Antibody recognition of an antirepressor C-terminal domain-containing protein

The target, an antirepressor protein C-terminal domain-containing protein from Eubacteriales, or possibly one domain of it: MRNECIELAKHCIGMGKRKPYMRHGRQYYKPYRNYFATAGIGKDYEKCEMLVAAGYAERSGTKNQHGGYTYFLTRAGLNWLGNEIGVLIYDEED

The starting antibody Fv: VH: QVQLVQSGAEVKKPGASVKVSCKAFGYTFTNYRIHWVRQAPGQGLEWVGWIKPKDGTPRYAQKFQGRVTMTRDTSISTAYMELSRLRSDDTAVYYCARREGSSSYYDDSWGQGTMVTVSS VL: DIQMTQSPSSVSASVGDRVTIACQASQYIGFGLNWYQQRPGKAPQLLIYKALLRYSGVPSRFSGSGSGTDFTLTINSLQPEDFATYYCQQSKKTPYTFGGGTKLEIK

Co-folded model of the target and the binder:
């Protein structure tokens, strides 16, 4: 999975505004959100579709007002992201 | 494949308690929360609470706090809901339902429901 | 607690019609909304989760839309088997409250 998809995935779960925290020598993060809305074209759309193809995201069944979709990271996507950045990522609603 | 089987109908008097069971089949019981939802005759759905089977941690709607106890026995993959100091307005069908847990699997499975009738 | 207001309380429609059902939350819930179908005498069944995602096996004529506080379930090309009561439920914050339900009657 490409490096630019990592930054989009971090943004999807709000990692930037909130930061991972340390517990017993391990970094953890609990997402306060899990979504990313795109237009139907562009680099962000392509990255979201790459994540969908890998099973790391799900695409909404309906298009948004910009002709694109809303995407949600799957548990597999959260695990993939966590492995890439060295963080244990909780489900949004734990 | 996934199945939740609930205990049979109960008739109780006001002031008594009832304990409804929900036995899980076809999946790893400890991976998913079990929710309890009730429905009075002719009425809508009302969330009662959930339990995490892994450690037994429950969460209750405040309306039921102090009267409801949710437990489980992981050795037989069974969740329980006990409601005490029953009133006539507790008459309802009580459902258990499996919801998304810590795994990345979205699933929705409901028990068949247990009718609890509270009458003098 | 988050109040869920569902409308209409009932609707009559013909096979082939498009039906919309609305659900409004008393506070922001993001995409934390589920839609259920309940047939008479049966347990509810999930149709839509996270406001927008169709549950496995749900026909494509069912779709969810909205975010925040205002949500819609749409049934395109209504079929006879769609006779049921429909409930929204917020999944953002306990207690996970339901809407009052919408009874769909087929003419």
């Amino acid at each position: 999975m490409r490096n630019e998809c990592i930054e989009l995935a971090k943004h999807c779960i709000g990692m930037g505004k909130r930061k991972p925290y340390m517990r017993h020598g391990r970094q953890y993060y609990k997402p306060y959100r899990n979504y990313f809305a795109t237009a139907g074209i562009g680099k962000d759309y392509e990255k979201c579709e790459m994540l969908v193809a890998a099973g790391y995201a799900e695409r909404s069944g309906t298009k948004n007002q910009h002709g694109g979709y809303t995407y949600f990271l799957t548990r597999a996507g959260l695990n993939w992201l966590g492995n890439e950045i060295g963080v244990l990522i909780y489900d949004e609603e734990d | 494949q996934v199945q939740l089987v609930q205990s049979g109908a109960e008739v109780k008097k006001p002031g008594a308690s009832v304990k409804v069971s929900c036995k899980a089949f076809g999946y790893t019981f400890t991976n998913y929360r079990i929710h309890w939802v009730r429905q009075a005759p002719g009425q809508g759905l009302e969330w009662v609470g959930w339990i995490k089977p892994k450690d037994g941690t429950p969460r209750y709607a405040q309306k039921f706090q102090g009267r409801v106890t949710m437990t489980r026995d992981t050795s037989i993959s069974t969740a329980y809901m006990e409601l005490s100091r029953l009133r006539s307005d507790d008459t309802a069908v009580y459902y258990c339902a499996r919801r998304e847990g810590s795994s990345s699997y979205y699933d929705d499975s409901w028990g068949q429901g247990t009718m609890v009738t509270v009458s003098s | 607690d988050i109040q869920m207001t569902q409308s209409p309380s009932s609707v009559s429609a013909s096979v082939g019609d498009r039906v919309t059902i609305a659900c409004q939350a008393s506070q922001y819930i993001g995409f934390g909304l589920n839609w259920y179908q309940q047939r008479p005498g049966k347990a509810p069944q999930l149709l839509i989760y996270k406001a927008l995602l169709r549950y496995s096996g749900v026909p494509s004529r069912f779709s969810g839309s909205g975010s925040g506080t205002d949500f819609t379930l749409t049934i395109n090309s209504l079929q006879p088997e769609d006779f049921a009561t429909y409930y929204c439920q917020q999944s953002k914050k306990t207690p996970y409250t339901f809407g009052g339900g919408t009874k769909l009657e087929i003419k």

The site combines a surface around target Tyr35, Glu58, Thr70 and Phe72 with an acidic tail, Asp91 to Asp94. Initially, light-chain Phe31, Lys50, Leu52 and Leu53 surround target Phe72, while heavy-chain Arg33 forms a salt bridge with target Asp94. Residues without a chain label belong to the target, and numbering is sequential along each chain. All structures and binding outcomes are computed predictions, not measurements.

1. For heavy-chain Y105R + light-chain G30E, the prediction is improved binding over the start. Neither original residue holds a steady contact. The new arginine, in CDR-H3, forms a salt bridge with Asp91, hydrogen-bonds to its backbone and lies against Glu93, while the glutamate rests on target Arg33 and Tyr35. A positive charge suits the acidic tail, although either mutation could supply the gain. Both are kept, and this design becomes the parent sequence.

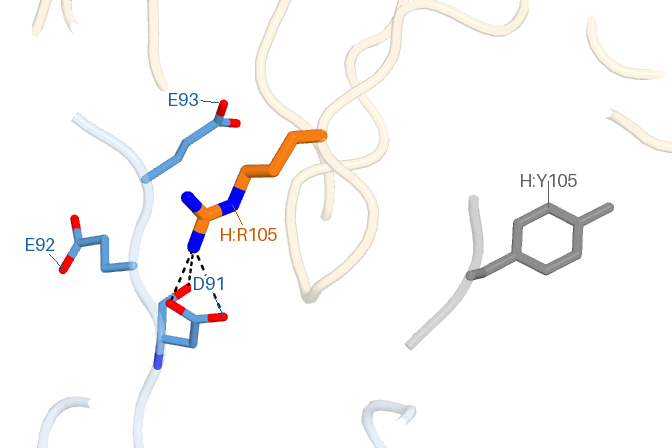
Heavy-chain Y105R beside Asp91, Glu92 and Glu93, with the old binder overlaid on the new pose, the old side chain gray, the new one orange and target residues blue. In every panel, a dashed line is a polar contact in that particular model; the text counts only contacts that most of the models share.

2. Predicted binding after heavy-chain G101P + light-chain E30G deteriorates. Proline settles against Glu93, which glycine only grazes, but the light-chain reversion gives up target Arg33 and Tyr35. Heavy-chain Arg33 also loses its hydrogen bonds to the tail backbone. A stiffer loop, the reversion or both may be responsible, and the parent sequence stays.

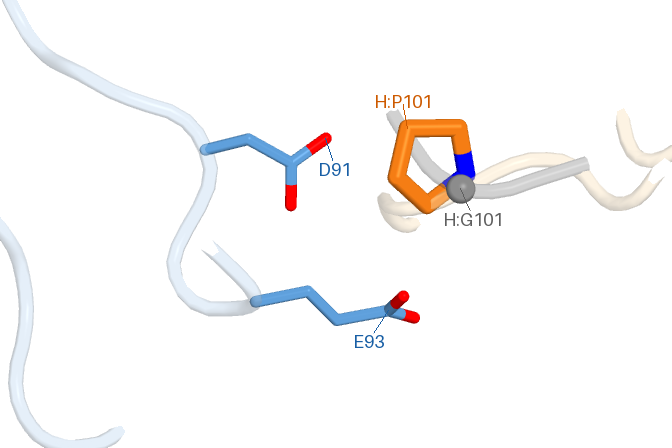
Heavy-chain G101P with target Asp91 and Glu93.

3. Light-chain K50W + K93H is expected to come out far behind the parent sequence. Tryptophan lies against Phe72, as lysine does, and histidine loses a marginal contact with Asp94. Heavy-chain Arg33 and Trp50 also lose their bonds to the Asp94 backbone, suggesting a looser hold on the tail. Neither mutation is kept.

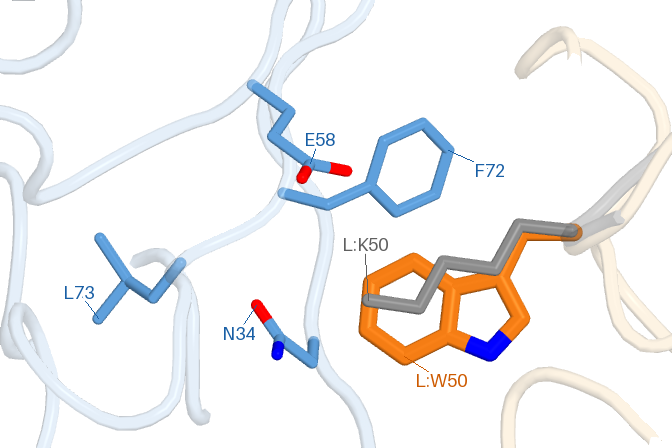
Light-chain K50W with target Asn34, Glu58, Phe72 and Leu73.

4. The light-chain K50E + K92S change seems to hurt modelled binding greatly. Glutamate still meets Phe72, but serine loses a faint contact with Asp94, which also slips from heavy-chain Arg33 and Trp50. Both mutations remove positive charge facing an acidic target, a plausible cost, and both are dropped.

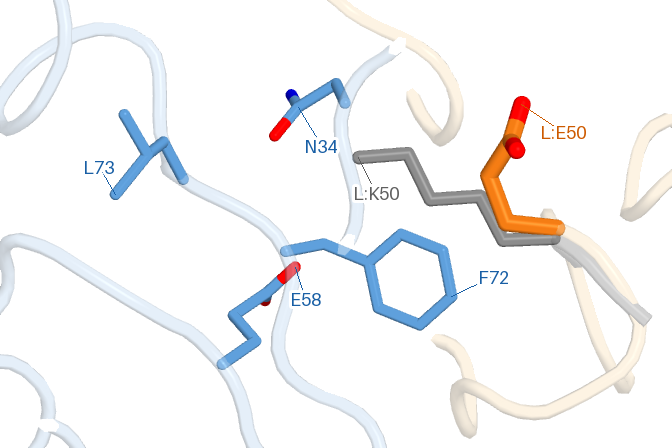
Light-chain K50E with target Asn34, Glu58, Phe72 and Leu73.

5. For heavy-chain R99M + S102D, the prediction is weaker binding than the parent sequence. Methionine cannot reproduce the arginine's salt bridge with Glu93. The serine's contact with Arg75 also disappears, leaving aspartate at the edge of the like-charged Asp91. A more negative loop probably suits the tail less well, and the pair is discarded.

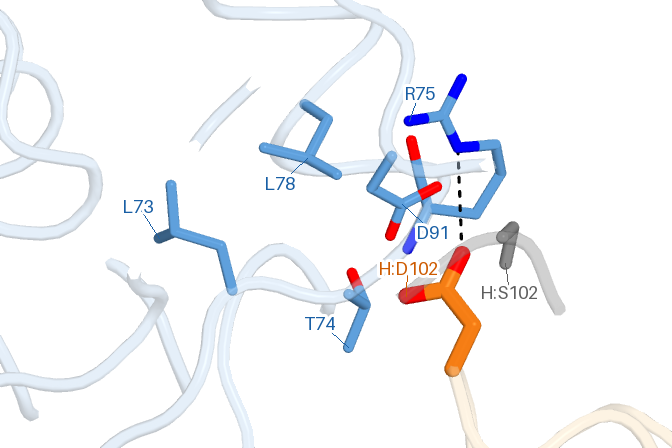
Heavy-chain S102D near target Arg75, Leu78 and Asp91, with the old binder overlaid on the new pose.

6. Computed binding after heavy-chain R33Y deteriorates. The arginine pairs with Glu92 and hydrogen-bonds to the backbone of Glu93 and Asp94, whereas tyrosine merely leans on Glu93. Heavy-chain Trp50 and Arg59 lose Asp94 as well, so the bulky ring may unsettle the tail. The parent sequence stands.

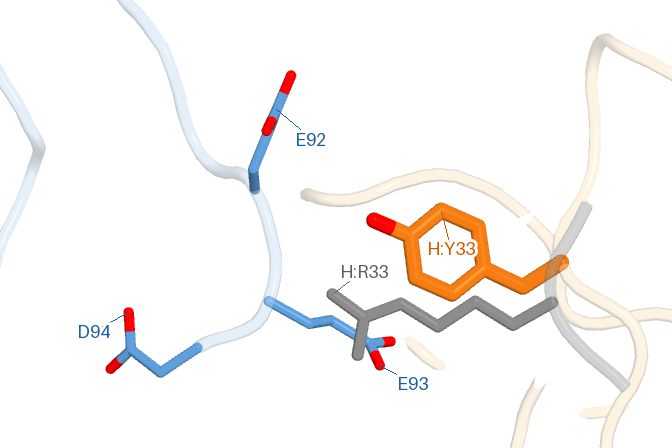
Heavy-chain R33Y with target Glu92, Glu93 and Asp94.

7. Heavy-chain R99S + light-chain L52I is expected to fall far behind the parent sequence. Serine, like methionine, forfeits the Glu93 salt bridge. Isoleucine preserves the leucine's contacts with Ser60, Thr70 and Phe72, but not its main-chain hydrogen bond to Gly61. Both parts of the site are affected, so the cost cannot be apportioned, and neither mutation is retained.

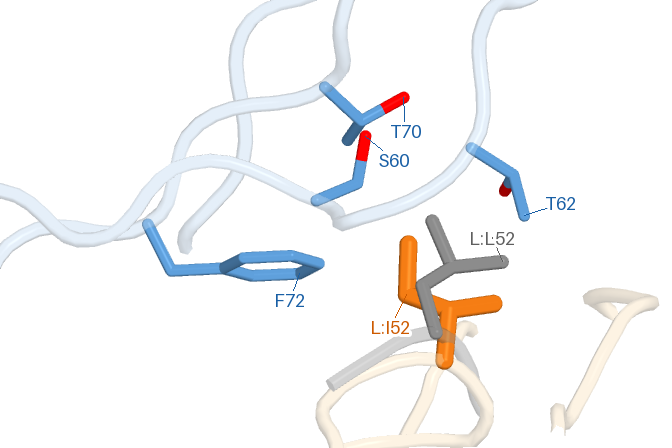
Light-chain L52I with target Ser60, Thr62, Thr70 and Phe72.

8. Light-chain K50W alone seems to hurt predicted binding. Contact with Phe72 persists and heavy-chain His35 gains a bond to Glu93, but heavy-chain Arg105 loses its bond to the Asp91 backbone. An aromatic ring apparently cannot replace a positive charge near Glu58, and the lysine stays. The loss is smaller than in design 3, suggesting that light-chain K93H adds harm there.

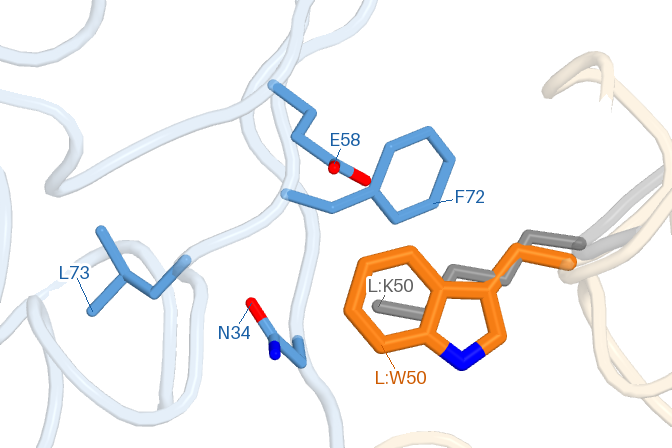
Light-chain K50W beside target Asn34, Glu58, Phe72 and Leu73.

9. For heavy-chain S104Y, the prediction is improved binding over the parent sequence. Serine only brushes Glu58, whereas tyrosine lies against Asn34 and Phe72, and neighbouring heavy-chain Ser103 now hydrogen-bonds to Asn34. The ring probably covers surface that serine leaves open, outweighing losses such as the contact between light-chain Leu52 and Phe72. The mutation joins the parent sequence.

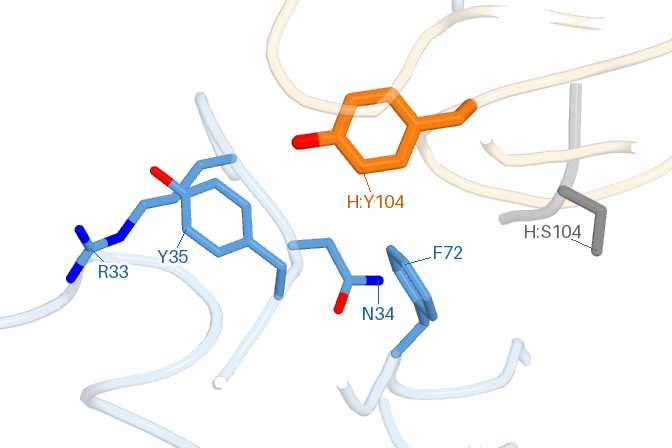
Heavy-chain S104Y near target Arg33, Asn34, Tyr35 and Phe72, with the old binder overlaid on the new pose.

10. Modelled binding after heavy-chain R33N + S103V improves. Asparagine gives up the arginine's salt bridges with Glu92 and Glu93 but, unlike tyrosine, keeps the hydrogen bond to the Glu93 backbone. Valine trades a hydrogen bond to Asn34 for nonpolar contact with Pro31, still touching Asn34 and bonding through its backbone to Asp91. Asp94 shifts from heavy-chain Trp50 to heavy-chain Lys52 and Arg105. Neither mutation can be credited separately, and both enter the parent sequence.

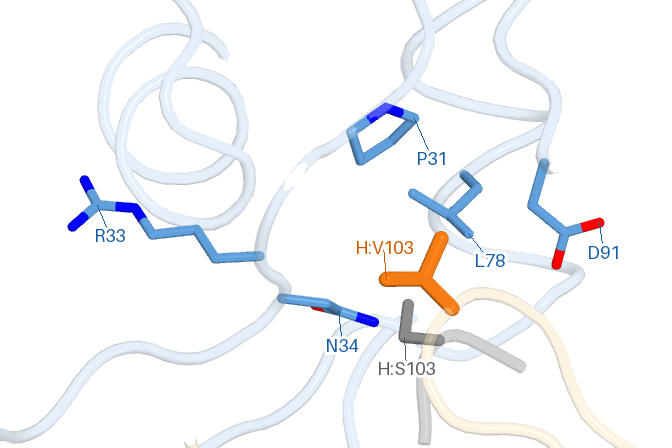
Heavy-chain S103V with target Pro31, Asn34, Leu78 and Asp91.

11. Heavy-chain R99N is expected to come out behind the parent sequence. The short, neutral asparagine scarcely reaches Glu93, so the salt bridge is lost. Heavy-chain Asn33, Lys52 and Val103 also lose hydrogen bonds to the tail, and new contacts with Asp91 and Asp94 apparently fail to compensate. Arginine is retained.

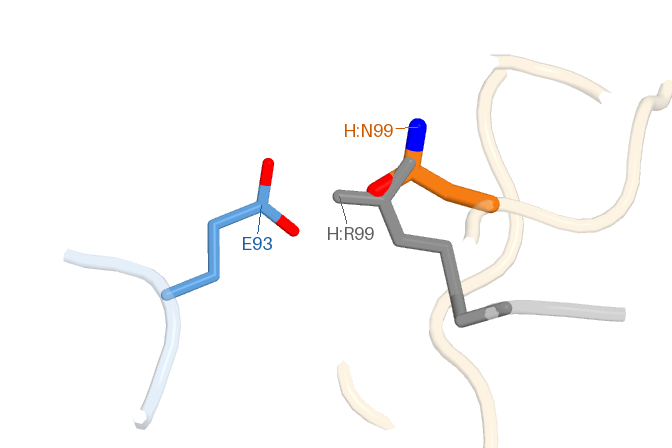
Heavy-chain R99N with target Glu93.

12. The heavy-chain G101D change seems to hurt predicted binding severely. Glycine hydrogen-bonds through its backbone to Arg75, whereas aspartate finds no lasting partner, and the bonds around the tail rearrange. The loop may need glycine's small size and backbone freedom, which would also fit the proline result in design 2. Glycine stays.

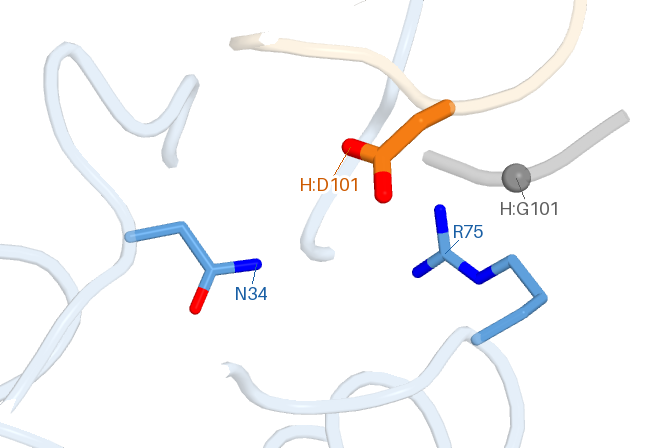
Heavy-chain G101D with target Asn34 and Arg75.

13. For light-chain L53K + K92Y, the prediction is essentially unchanged binding. The new lysine keeps the leucine's contact with Glu58 and exchanges Ser60 and Phe72 for a hydrogen bond to the backbone of target Arg59. Tyrosine loses a bond to the Tyr32 backbone, while light-chain Leu52 regains its bond to Gly61. Gains and losses may cancel, and the parent sequence is kept.

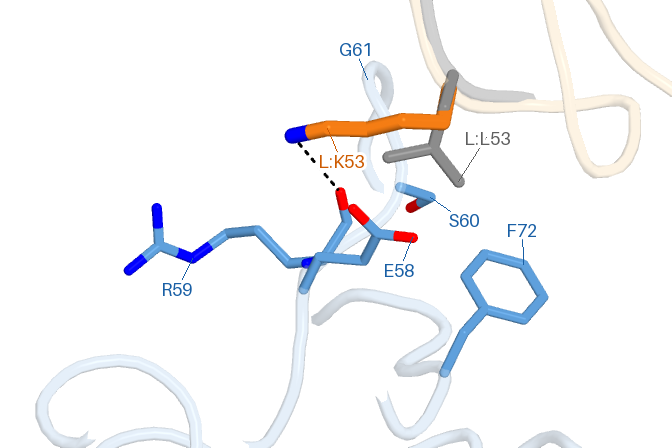
Light-chain L53K with target Glu58, Arg59, Ser60, Gly61 and Phe72.

14. Computed binding after heavy-chain R99Q deteriorates. Glutamine is longer than asparagine, yet it replaces the Glu93 salt bridge with no stable contact, and heavy-chain Asn33, Lys52 and Arg105 lose bonds to the tail. Polarity without charge appears insufficient here, so the mutation is dropped.

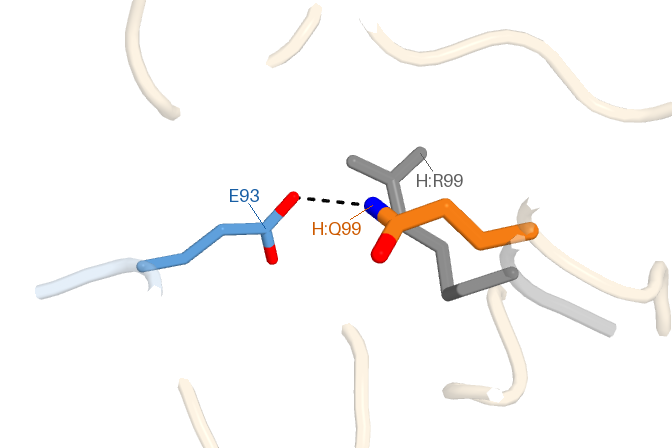
Heavy-chain R99Q with target Glu93.

15. Heavy-chain G101D + R105K is expected to finish far behind the parent sequence. The backbone bond to Arg75 vanishes again, and lysine, despite its charge, reproduces none of the arginine's contacts with Asp91, Glu93 and Asp94. Because heavy-chain G101D is very costly alone, the lysine's own effect remains uncertain. Neither mutation is kept.

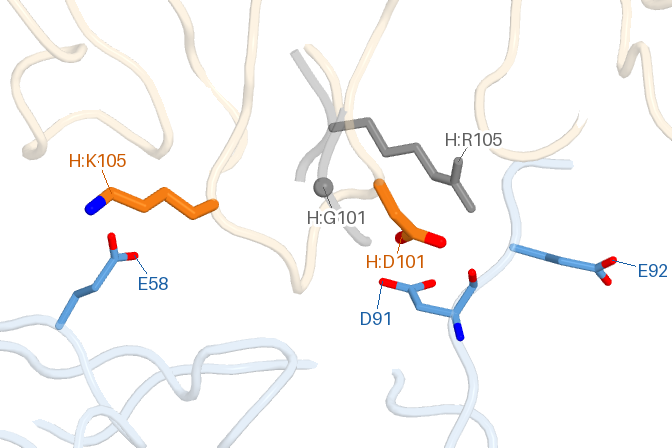
Heavy-chain G101D + R105K near target Glu58, Asp91 and Glu92, with the old binder overlaid on the new pose.

16. The light-chain K50G change seems to hurt modelled binding greatly. Lysine both pairs with Glu58 and rests against Phe72, while glycine loses the salt bridge and nearly all contact with the ring. Heavy-chain bonds to the tail shift too. Together with the tryptophan and glutamate variants, this suggests that both length and positive charge matter. The parent sequence stands.

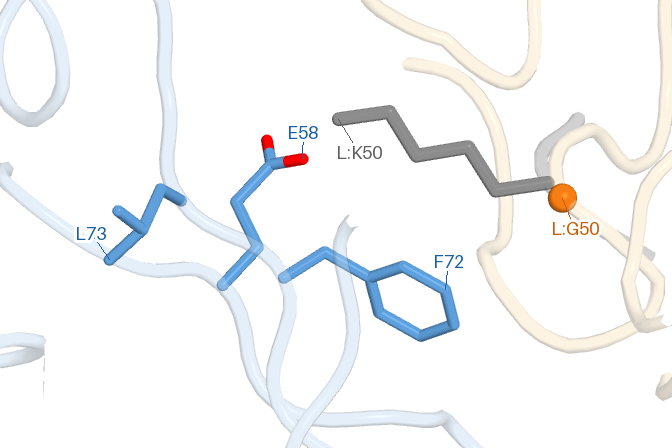
Light-chain K50G with target Glu58, Phe72 and Leu73.

The best overall is design 10, carrying heavy-chain R33N + S103V + S104Y + Y105R and light-chain G30E. It is predicted to bind far better than the start, and its interface is modelled with confidence.

Its sequence: VH: QVQLVQSGAEVKKPGASVKVSCKAFGYTFTNYNIHWVRQAPGQGLEWVGWIKPKDGTPRYAQKFQGRVTMTRDTSISTAYMELSRLRSDDTAVYYCARREGSVYRYDDSWGQGTMVTVSS VL: DIQMTQSPSSVSASVGDRVTIACQASQYIEFGLNWYQQRPGKAPQLLIYKALLRYSGVPSRFSGSGSGTDFTLTINSLQPEDFATYYCQQSKKTPYTFGGGTKLEIK

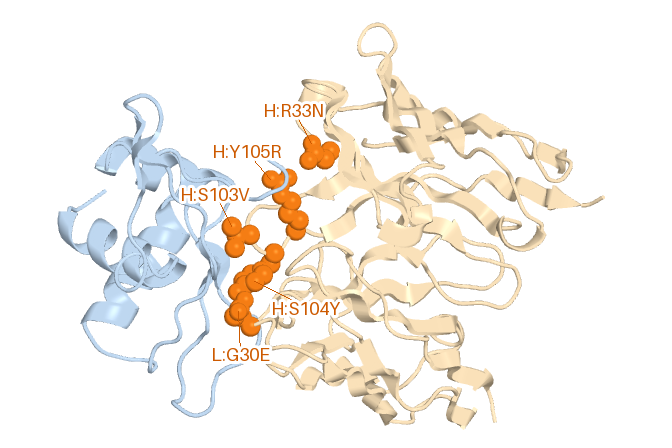
The final complex, with the target pale blue, the binder pale orange and side chains that differ from the start as orange spheres.

At the acidic tail, the predictions favor positive side chains and hydrogen-bond donors. Heavy-chain Arg99 opposite Glu93 is the best supported, joined by heavy-chain Arg105 at Asp91 and Asp94, and by heavy-chain Asn33 and Lys52 along the backbone. Between those arginines, they favor a flexible heavy-chain Gly101, a compact nonpolar heavy-chain Val103 against Pro31, and an aromatic heavy-chain Tyr104 against Asn34 and Phe72. Support for heavy-chain Asn33, Val103 and Arg105, and for light-chain Glu30, comes only from paired mutations.

Around Phe72, the favored design keeps the hydrophobic light-chain Phe31, Leu52 and Leu53, with light-chain Lys50 reaching Glu58. The predictions argue against replacing that lysine, neutralizing heavy-chain Arg99, putting tyrosine at heavy-chain position 33, or adding aspartate to the part of CDR-H3 that faces the tail.